The target was the Act minimal PKS acyl carrier protein from Actinomycetes.

Target sequence: MITLTITDFGRIVESCVGTGNVAALDTAALDTEFADLGIDSLAVYEIVTRLQDELGVRISDDEIERLTTPRALIAFVNEGLAADV

Starting binder sequence: SELERAARAMLARLEKLGKKLAKMGDSEEAEALVNEFRRENQEAYEKFPAKERKAVRLELRRVRRIAEAQ

A model of the two together, with the target as the first chain:
Amino acid sequence: MITLTITDFGRIVESCVGTGNVAALDTAALDTEFADLGIDSLAVYEIVTRLQDELGVRISDDEIERLTTPRALIAFVNEGLAADV
Amino acid sequence: SELERAARAMLARLEKLGKKLAKMGDSEEAEALVNEFRRENQEAYEKFPAKERKAVRLELRRVRRIAEAQ
């Protein structure tokens, strides 16, 4: 079963925003809103694009705007992967 | 409107950036330029109407892919 781990998500974030330009994603950061982590809305869309391309998931614009923390986005992606739809 | 004109200008600057990146031989440097563009323009982007924001996102995706291919 393929699941998106925190480690894999962190690597994708760094590839989209550049290493050293955002706080490290630790467990406390999972519940911090992207904006408060230094990850702007354009960066979130790029991260989602990479997730869709690498994992084959689909995330609508409305969902992207509602999924404001790393935990919420990771959970949504993993729910989609498990549902096989 | 003024926001629509600003969005067209940003799209033009993105297109120009993509042409510059296509001539580079270093994907790490090319991606850094895309990151810089994104950071410098995100506040203006957020003020655009939804249609223009989507156009910017799509063009940024295209430009990012050019950078990754270097």

Every structure and binding outcome here is a computed prediction, not a measurement.

## Variant 1

With the starting design as the parent, p.Arg53Ile, p.Lys54Leu and p.Arg57Leu sharply lowered predicted affinity. Binder Arg57, on helix 3, had rested against target Tyr45 and formed a salt bridge with target Asp61, which binder Lys54 only grazed. Binder Arg53 had no stable contact. The variant could not be placed reliably on the target. Leucine cannot pair with an acid, so losing the bridge was a plausible cause.

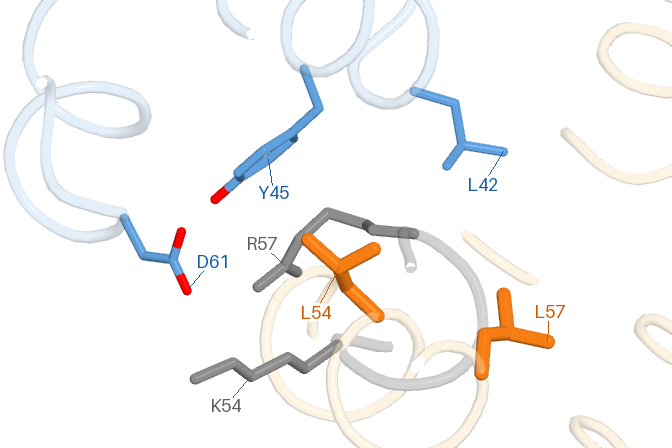
Binder p.Arg57Leu and p.Lys54Leu are overlaid on the parent's pose near target Leu42, Tyr45 and Asp61, with old side chains gray, new ones orange and target residues blue. In every panel, a dashed line is a polar contact in that particular model; a bond that most other predictions lack is treated as absent in the text.

## Variant 2

Together, p.Glu36Lys, p.Gln42Asn and p.Arg61Gln improved predicted affinity. On binder helix 2, the shorter Asn42 still lay against target Asp40 and added hydrogen bonds to target Ser41 and the Leu42 backbone. Binder Arg38 also gained packing against that aspartate. Binder Gln61 stayed against target Thr49, exchanging arginine's salt bridge with target Asp53 for a hydrogen bond to the threonine. Binder position 36 made no lasting contact either way. The new hydrogen bonds may have helped, though no mutation was tested alone. This variant became the parent.

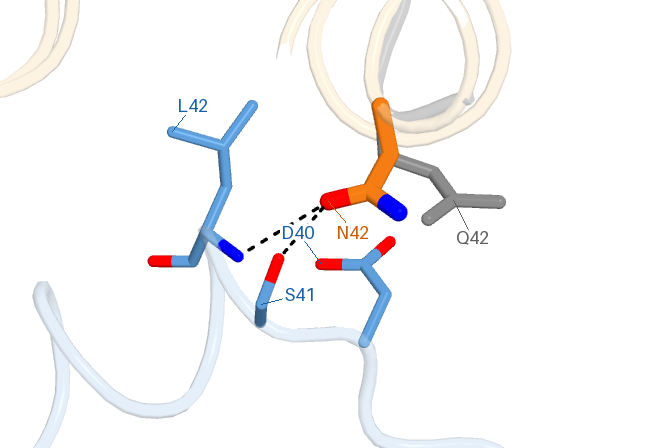
Binder p.Gln42Asn is shown with target Asp40, Ser41 and Leu42.

## Variant 3

Against the parent, the variant with p.Leu33Glu, p.Glu43Asp and p.Arg53Gln roughly tied on predicted affinity. Binder positions 33 and 43 stayed off the interface, and position 53 gave up only a glancing contact with target Glu65. Binder Arg38 lost its packing against target Asp40, and binder Asn42 a hydrogen bond to target Ser41, at no evident net cost. The parent was kept.

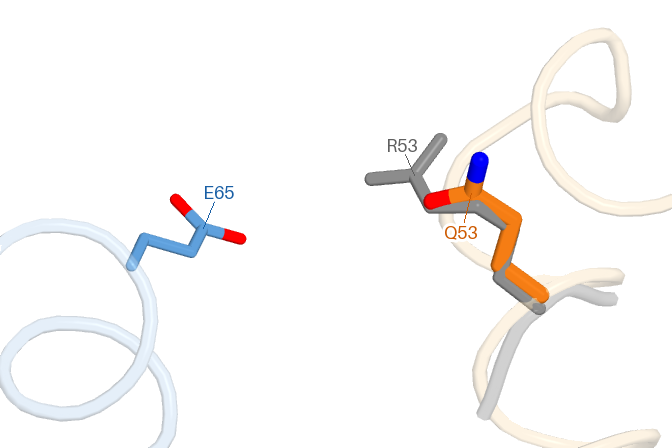
Binder p.Arg53Gln is shown with target Glu65.

## Variant 4

Relative to the parent, p.Asn42Ser, p.Arg57Lys and p.Glu68Ala greatly lowered modelled affinity. Binder Ser42 still touched target Asp40 but lacked the hydrogen bonds to target Ser41 and Leu42, perhaps because it was too short. Binder Ala68 lost the salt bridge to target Arg50. Since binder Lys57 preserved the contacts with target Tyr45 and Asp61, the other two mutations were the likelier causes.

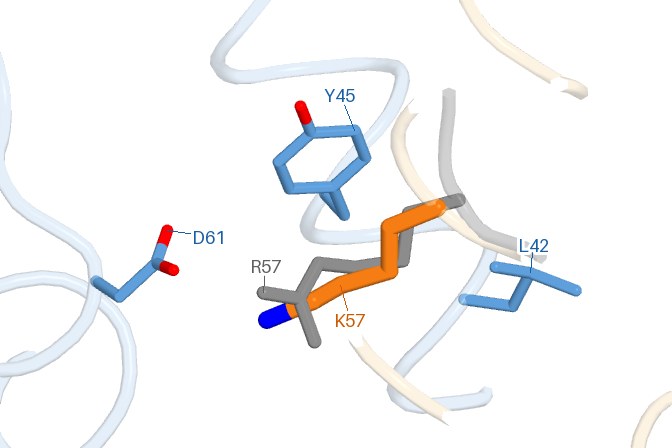
Binder p.Arg57Lys is shown with target Leu42, Tyr45 and Asp61.

## Variant 5

The combination of p.Gly25Lys, p.Arg38Phe and p.Asn42Glu severely weakened predicted affinity and left no dependable binding arrangement. Binder Arg38 had formed salt bridges with target Asp40 and Glu46 while lying across target Leu42 and Ala43. Phenylalanine removed that charge, and binder Glu42 added an acid where asparagine had touched target Asp40. Both probably suited this acidic patch poorly. Binder Gly25, in a loop, had been outside the interface.

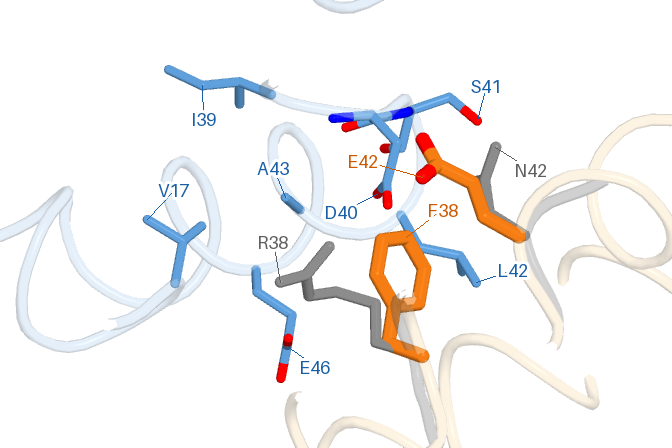
Binder p.Arg38Phe and p.Asn42Glu are overlaid on the parent's pose near target Asp40, Ser41, Leu42, Ala43 and Glu46.

## Variant 6

Against the parent, the variant with p.Arg39Phe, p.Glu46Arg and p.Arg64Glu lost heavily on computed affinity, and its position on the target was uncertain. Binder Arg64 had bonded to the target Cys16 backbone and paired with target Glu46, so reversing its charge likely turned attraction into repulsion. Binder Glu46 had hydrogen-bonded to target Ser41, another possible loss, whereas binder Arg39 had only brushed target Asp40.

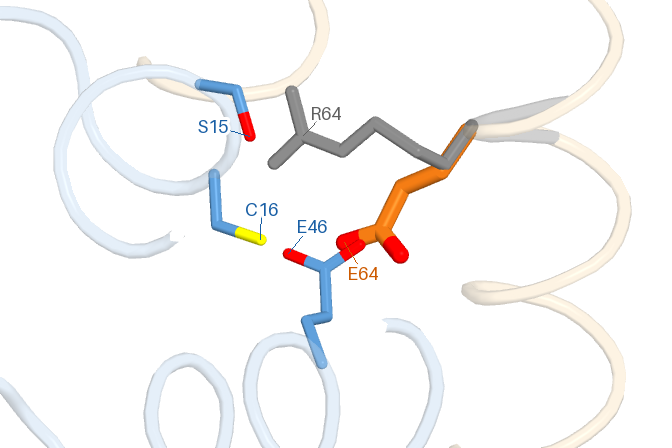
Binder p.Arg64Glu is overlaid on the parent's pose near target Ser15, Cys16 and Glu46.

## Variant 7

With the parent as the baseline, p.Glu31Leu and the reversions p.Asn42Gln and p.Gln61Arg lowered predicted affinity. Binder Gln42 retained asparagine's contacts this time, so those hydrogen bonds did not strictly require the shorter amide. Binder Arg61 still touched target Thr49 but did not hydrogen-bond to it, and binder Leu31 lost a faint contact with target Ser15. Target Glu46 gained packing from binder Arg64 but lost its salt bridge with binder Arg38. The missing polar bonds may have accounted for the decline.

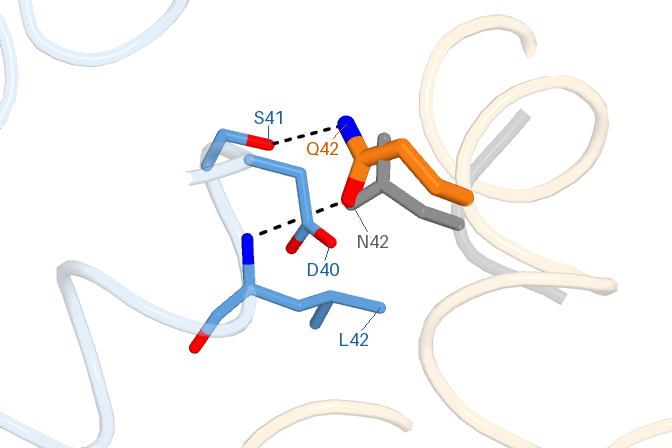
Binder p.Asn42Gln is shown with target Asp40, Ser41 and Leu42.

## Variant 8

Together, p.Arg5Pro, p.Leu14Phe and p.Arg53Gln improved modelled affinity. None of the new residues held a target contact, and of the old ones only binder Arg53 had grazed target Glu65. Elsewhere, binder Arg38 gained a hydrogen bond to the target Cys16 backbone and lost its bridge to target Glu46. Target Ser41 gained packing from binder Glu46, while its side chain lost a hydrogen bond with binder Asn42.

These contacts did not clearly explain the gain, although the two helix 1 mutations may have adjusted the binder's fold. All three mutations were carried forward in the new parent.

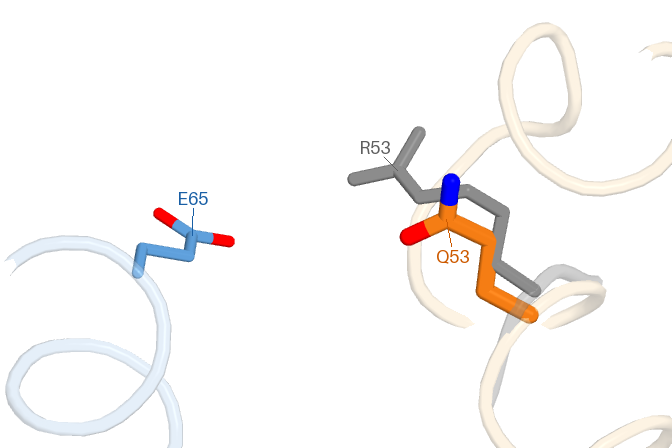
Binder p.Arg53Gln is shown beside target Glu65.

## Variant 9

Against the new parent, the variant with p.Leu33Glu, p.Glu43Asp and p.Leu58Glu came out about level on predicted affinity. None of these binder positions engaged the target before or after, which probably explained why the extra negative charge was tolerated. The mutations were not retained.

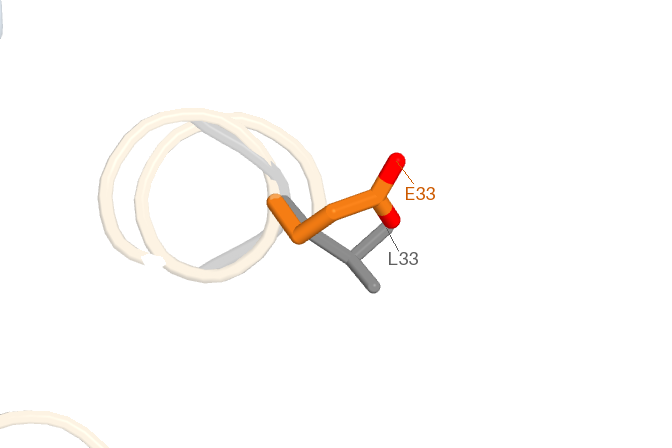
Binder p.Leu33Glu is shown with no target residue close enough to draw.

## Variant 10

Relative to the parent, p.Glu2Pro, p.Glu29Ala and p.Leu33Glu kept computed affinity near baseline. Binder position 2, in a loop, and positions 29 and 33, on helix 2, had no sustained target contact with either set of side chains. The parent again stayed in place.

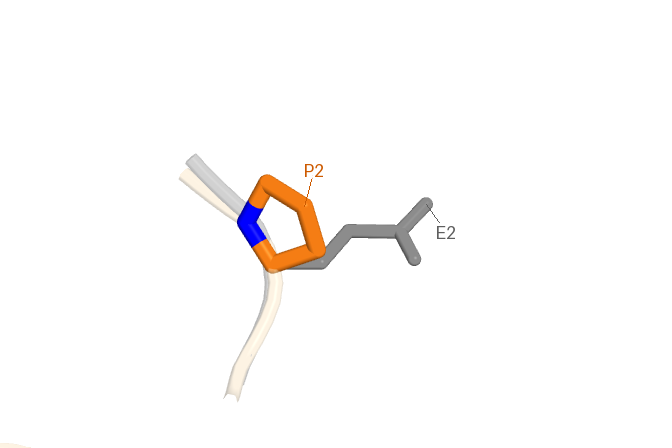
Binder p.Glu2Pro is shown without any nearby target residue.

## Variant 11

The combination of p.Arg38Lys, p.Tyr45Trp and p.Arg64Lys greatly weakened predicted affinity, and no credible complex emerged. Both binder arginines had bonded to the target Cys16 backbone, with Arg38 also pairing with target Asp40 and Arg64 with target Glu46. Lysine kept the charge but lacked arginine's reach and broad hydrogen-bonding head. Tryptophan may also have been too bulky where binder Tyr45 had met target Leu42.

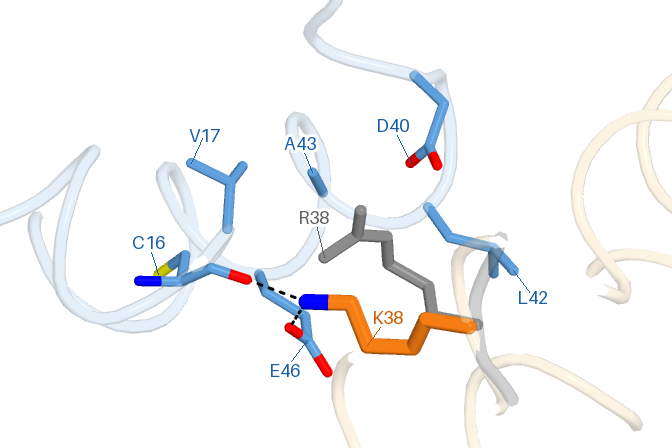
Binder p.Arg38Lys is shown with target Cys16, Val17, Asp40, Leu42, Ala43 and Glu46.

## Variant 12

Against the parent, the variant with p.Asn42Glu, p.Tyr45Phe and p.Leu58Glu lost by a wide margin on modelled affinity. The binder adopted a different pose, in which none of the three residues held the target. Binder Asn42 had touched target Asp40 and bonded to the backbone of target Ser41 and Leu42, and binder Tyr45 had leaned on that leucine. Repulsion between binder Glu42 and target Asp40 was a plausible cause, though the missing tyrosine hydroxyl could have contributed. Binder Glu58 had been tolerated in variant 9.

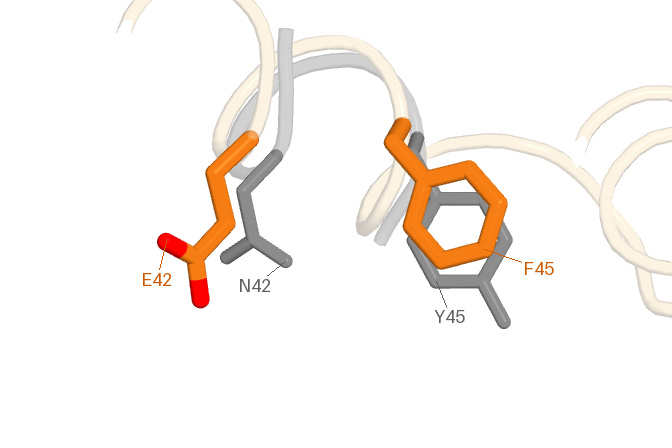
Binder p.Asn42Glu and p.Tyr45Phe are shown with the parent overlaid on the new pose and no target residue close enough to draw.

## Variant 13

With the parent as the baseline, p.Arg38Tyr, p.Glu46Gln and p.Arg64Ile lowered predicted affinity steeply, leaving the binding mode unresolved. Neither tyrosine nor isoleucine could reproduce the arginines' salt bridges to target Asp40 and Glu46, which probably mattered most. The milder mutation at binder Glu46, previously bonded to target Ser41, could not be judged separately.

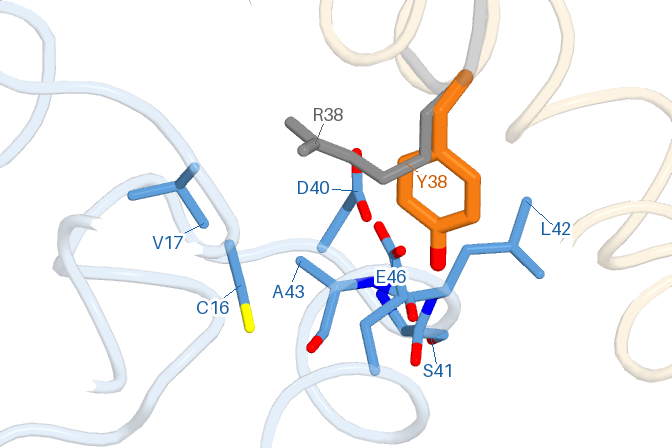
Binder p.Arg38Tyr is overlaid on the parent's pose near target Cys16, Asp40, Leu42, Ala43 and Glu46.

## Variant 14

Together, p.Leu60Phe, p.Arg64His and p.Glu68Leu severely weakened computed affinity. Binder Phe60 kept leucine's contact with target Glu46 but not with target Leu42. Binder His64 touched target Cys16 and Glu46 and hydrogen-bonded to the latter, but lacked arginine's salt bridge and backbone bond. Binder Leu68 lost the bridge to target Arg50 and merely skimmed target Ser15, while binder Arg38 also released the target Cys16 backbone. The new packing apparently could not replace these interactions.

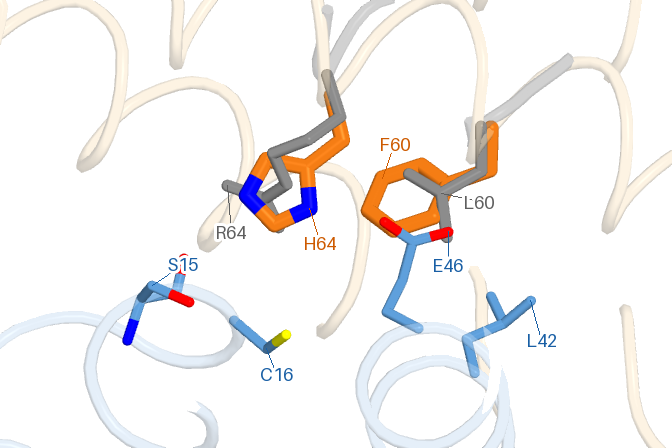
Binder p.Arg64His and p.Leu60Phe are shown with target Ser15, Cys16, Leu42 and Glu46.

## Variant 15

Against the parent, the variant with p.Lys54Ile, p.Gln61Ile and p.Glu68Asp lost on predicted affinity. Binder Ile61 still lay against target Thr49, and binder Asp68 still paired with target Arg50. Binder position 54 lost only a marginal contact with target Asp61, and binder Arg64 gained packing against target Cys16. The contacts offered no clear explanation for the drop.

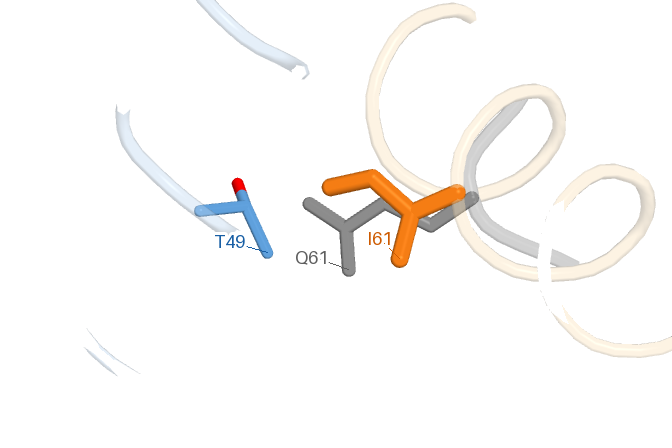
Binder p.Gln61Ile is shown with target Thr49.

## Variant 16

Relative to the parent, p.Arg38Ala, p.Asn42Tyr and p.Glu46Gln sharply lowered modelled affinity, and the binder could not be positioned with confidence. All three original residues had gripped the target stretch from Asp40 to Ala43. Alanine removed arginine's charge and packing surface, tyrosine was probably too large to mimic asparagine's bonds to the target backbone, and glutamine neutralized a partner of target Ser41.

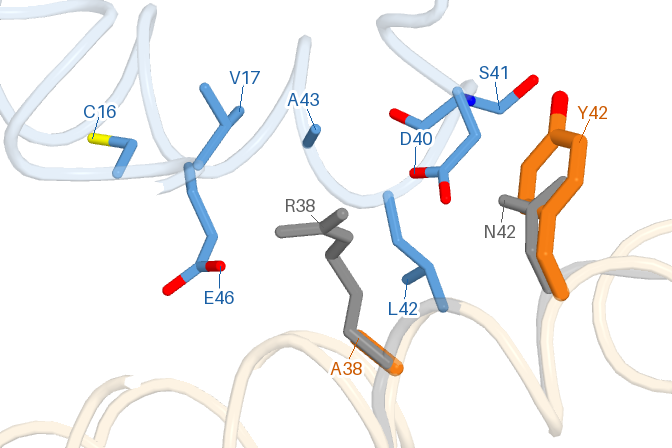
Binder p.Arg38Ala and p.Asn42Tyr are overlaid on the parent's pose near target Cys16, Asp40, Ser41, Leu42 and Ala43.

## Variant 17

The combination of p.Gln61Lys, p.Arg64Lys and p.Glu68Arg weakened predicted affinity. Binder Lys64 preserved the bond to the target Cys16 backbone and the bridge to target Glu46, so lysine could make arginine's contacts here. Binder Arg68, however, replaced a salt bridge with a like charge near target Arg50, a probable penalty. Binder Lys61 scarcely reached target Thr49, where glutamine had packed, and binder Arg38 lost its bond to target Cys16.

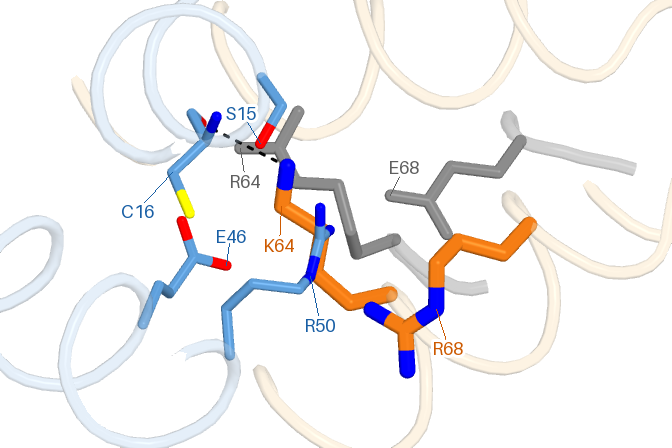
Binder p.Arg64Lys and p.Glu68Arg are shown with target Ser15, Cys16, Glu46 and Arg50.

## What the predictions favored

Variant 8 was the best design, with far better predicted affinity than the start and a confidently modelled interface. It carried p.Glu36Lys, p.Gln42Asn and p.Arg61Gln from variant 2, plus p.Arg5Pro, p.Leu14Phe and p.Arg53Gln.

Final binder sequence: SELEPAARAMLARFEKLGKKLAKMGDSEEAEALVNKFRRENNEAYEKFPAKEQKAVRLELQRVRRIAEAQ

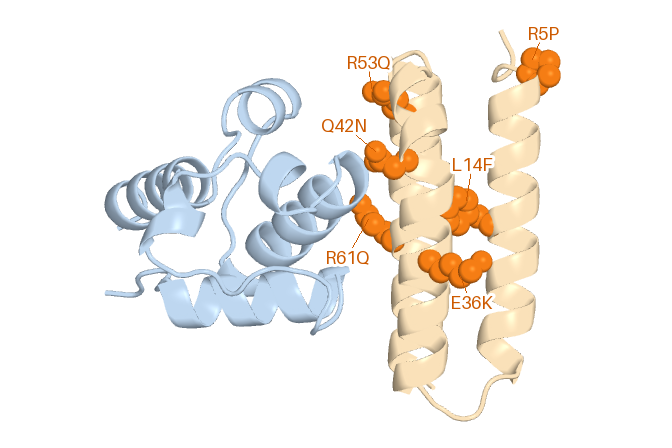
The final complex is shown with the target pale blue, the binder pale orange and the side chains that differ from the start as orange spheres.

On binder helix 2, the predictions favored arginine at 38 to pair with target Asp40 and bond to the target Cys16 backbone, and a small neutral amide at 42 for the backbone of target Ser41 and Leu42. Binder Glu46 supplied another hydrogen bond to target Ser41, and binder Asn35 rested on target Val17. Binder Tyr45 and Leu60 gave target Leu42 hydrophobic cover.

On binder helix 3, they favored long positive side chains at 57 and 64 for target Asp61 and Glu46 respectively, glutamine at 61 against target Thr49, and glutamate at 68 for target Arg50.

They disfavored replacing binder Arg38, putting an acid at binder 42, enlarging the side chains around target Leu42, and removing or reversing the charges at binder 57, 64 and 68. Added acids were tolerated away from the interface, at binder 33 and 58. Because every variant combined three mutations, these single-position preferences remained inferences.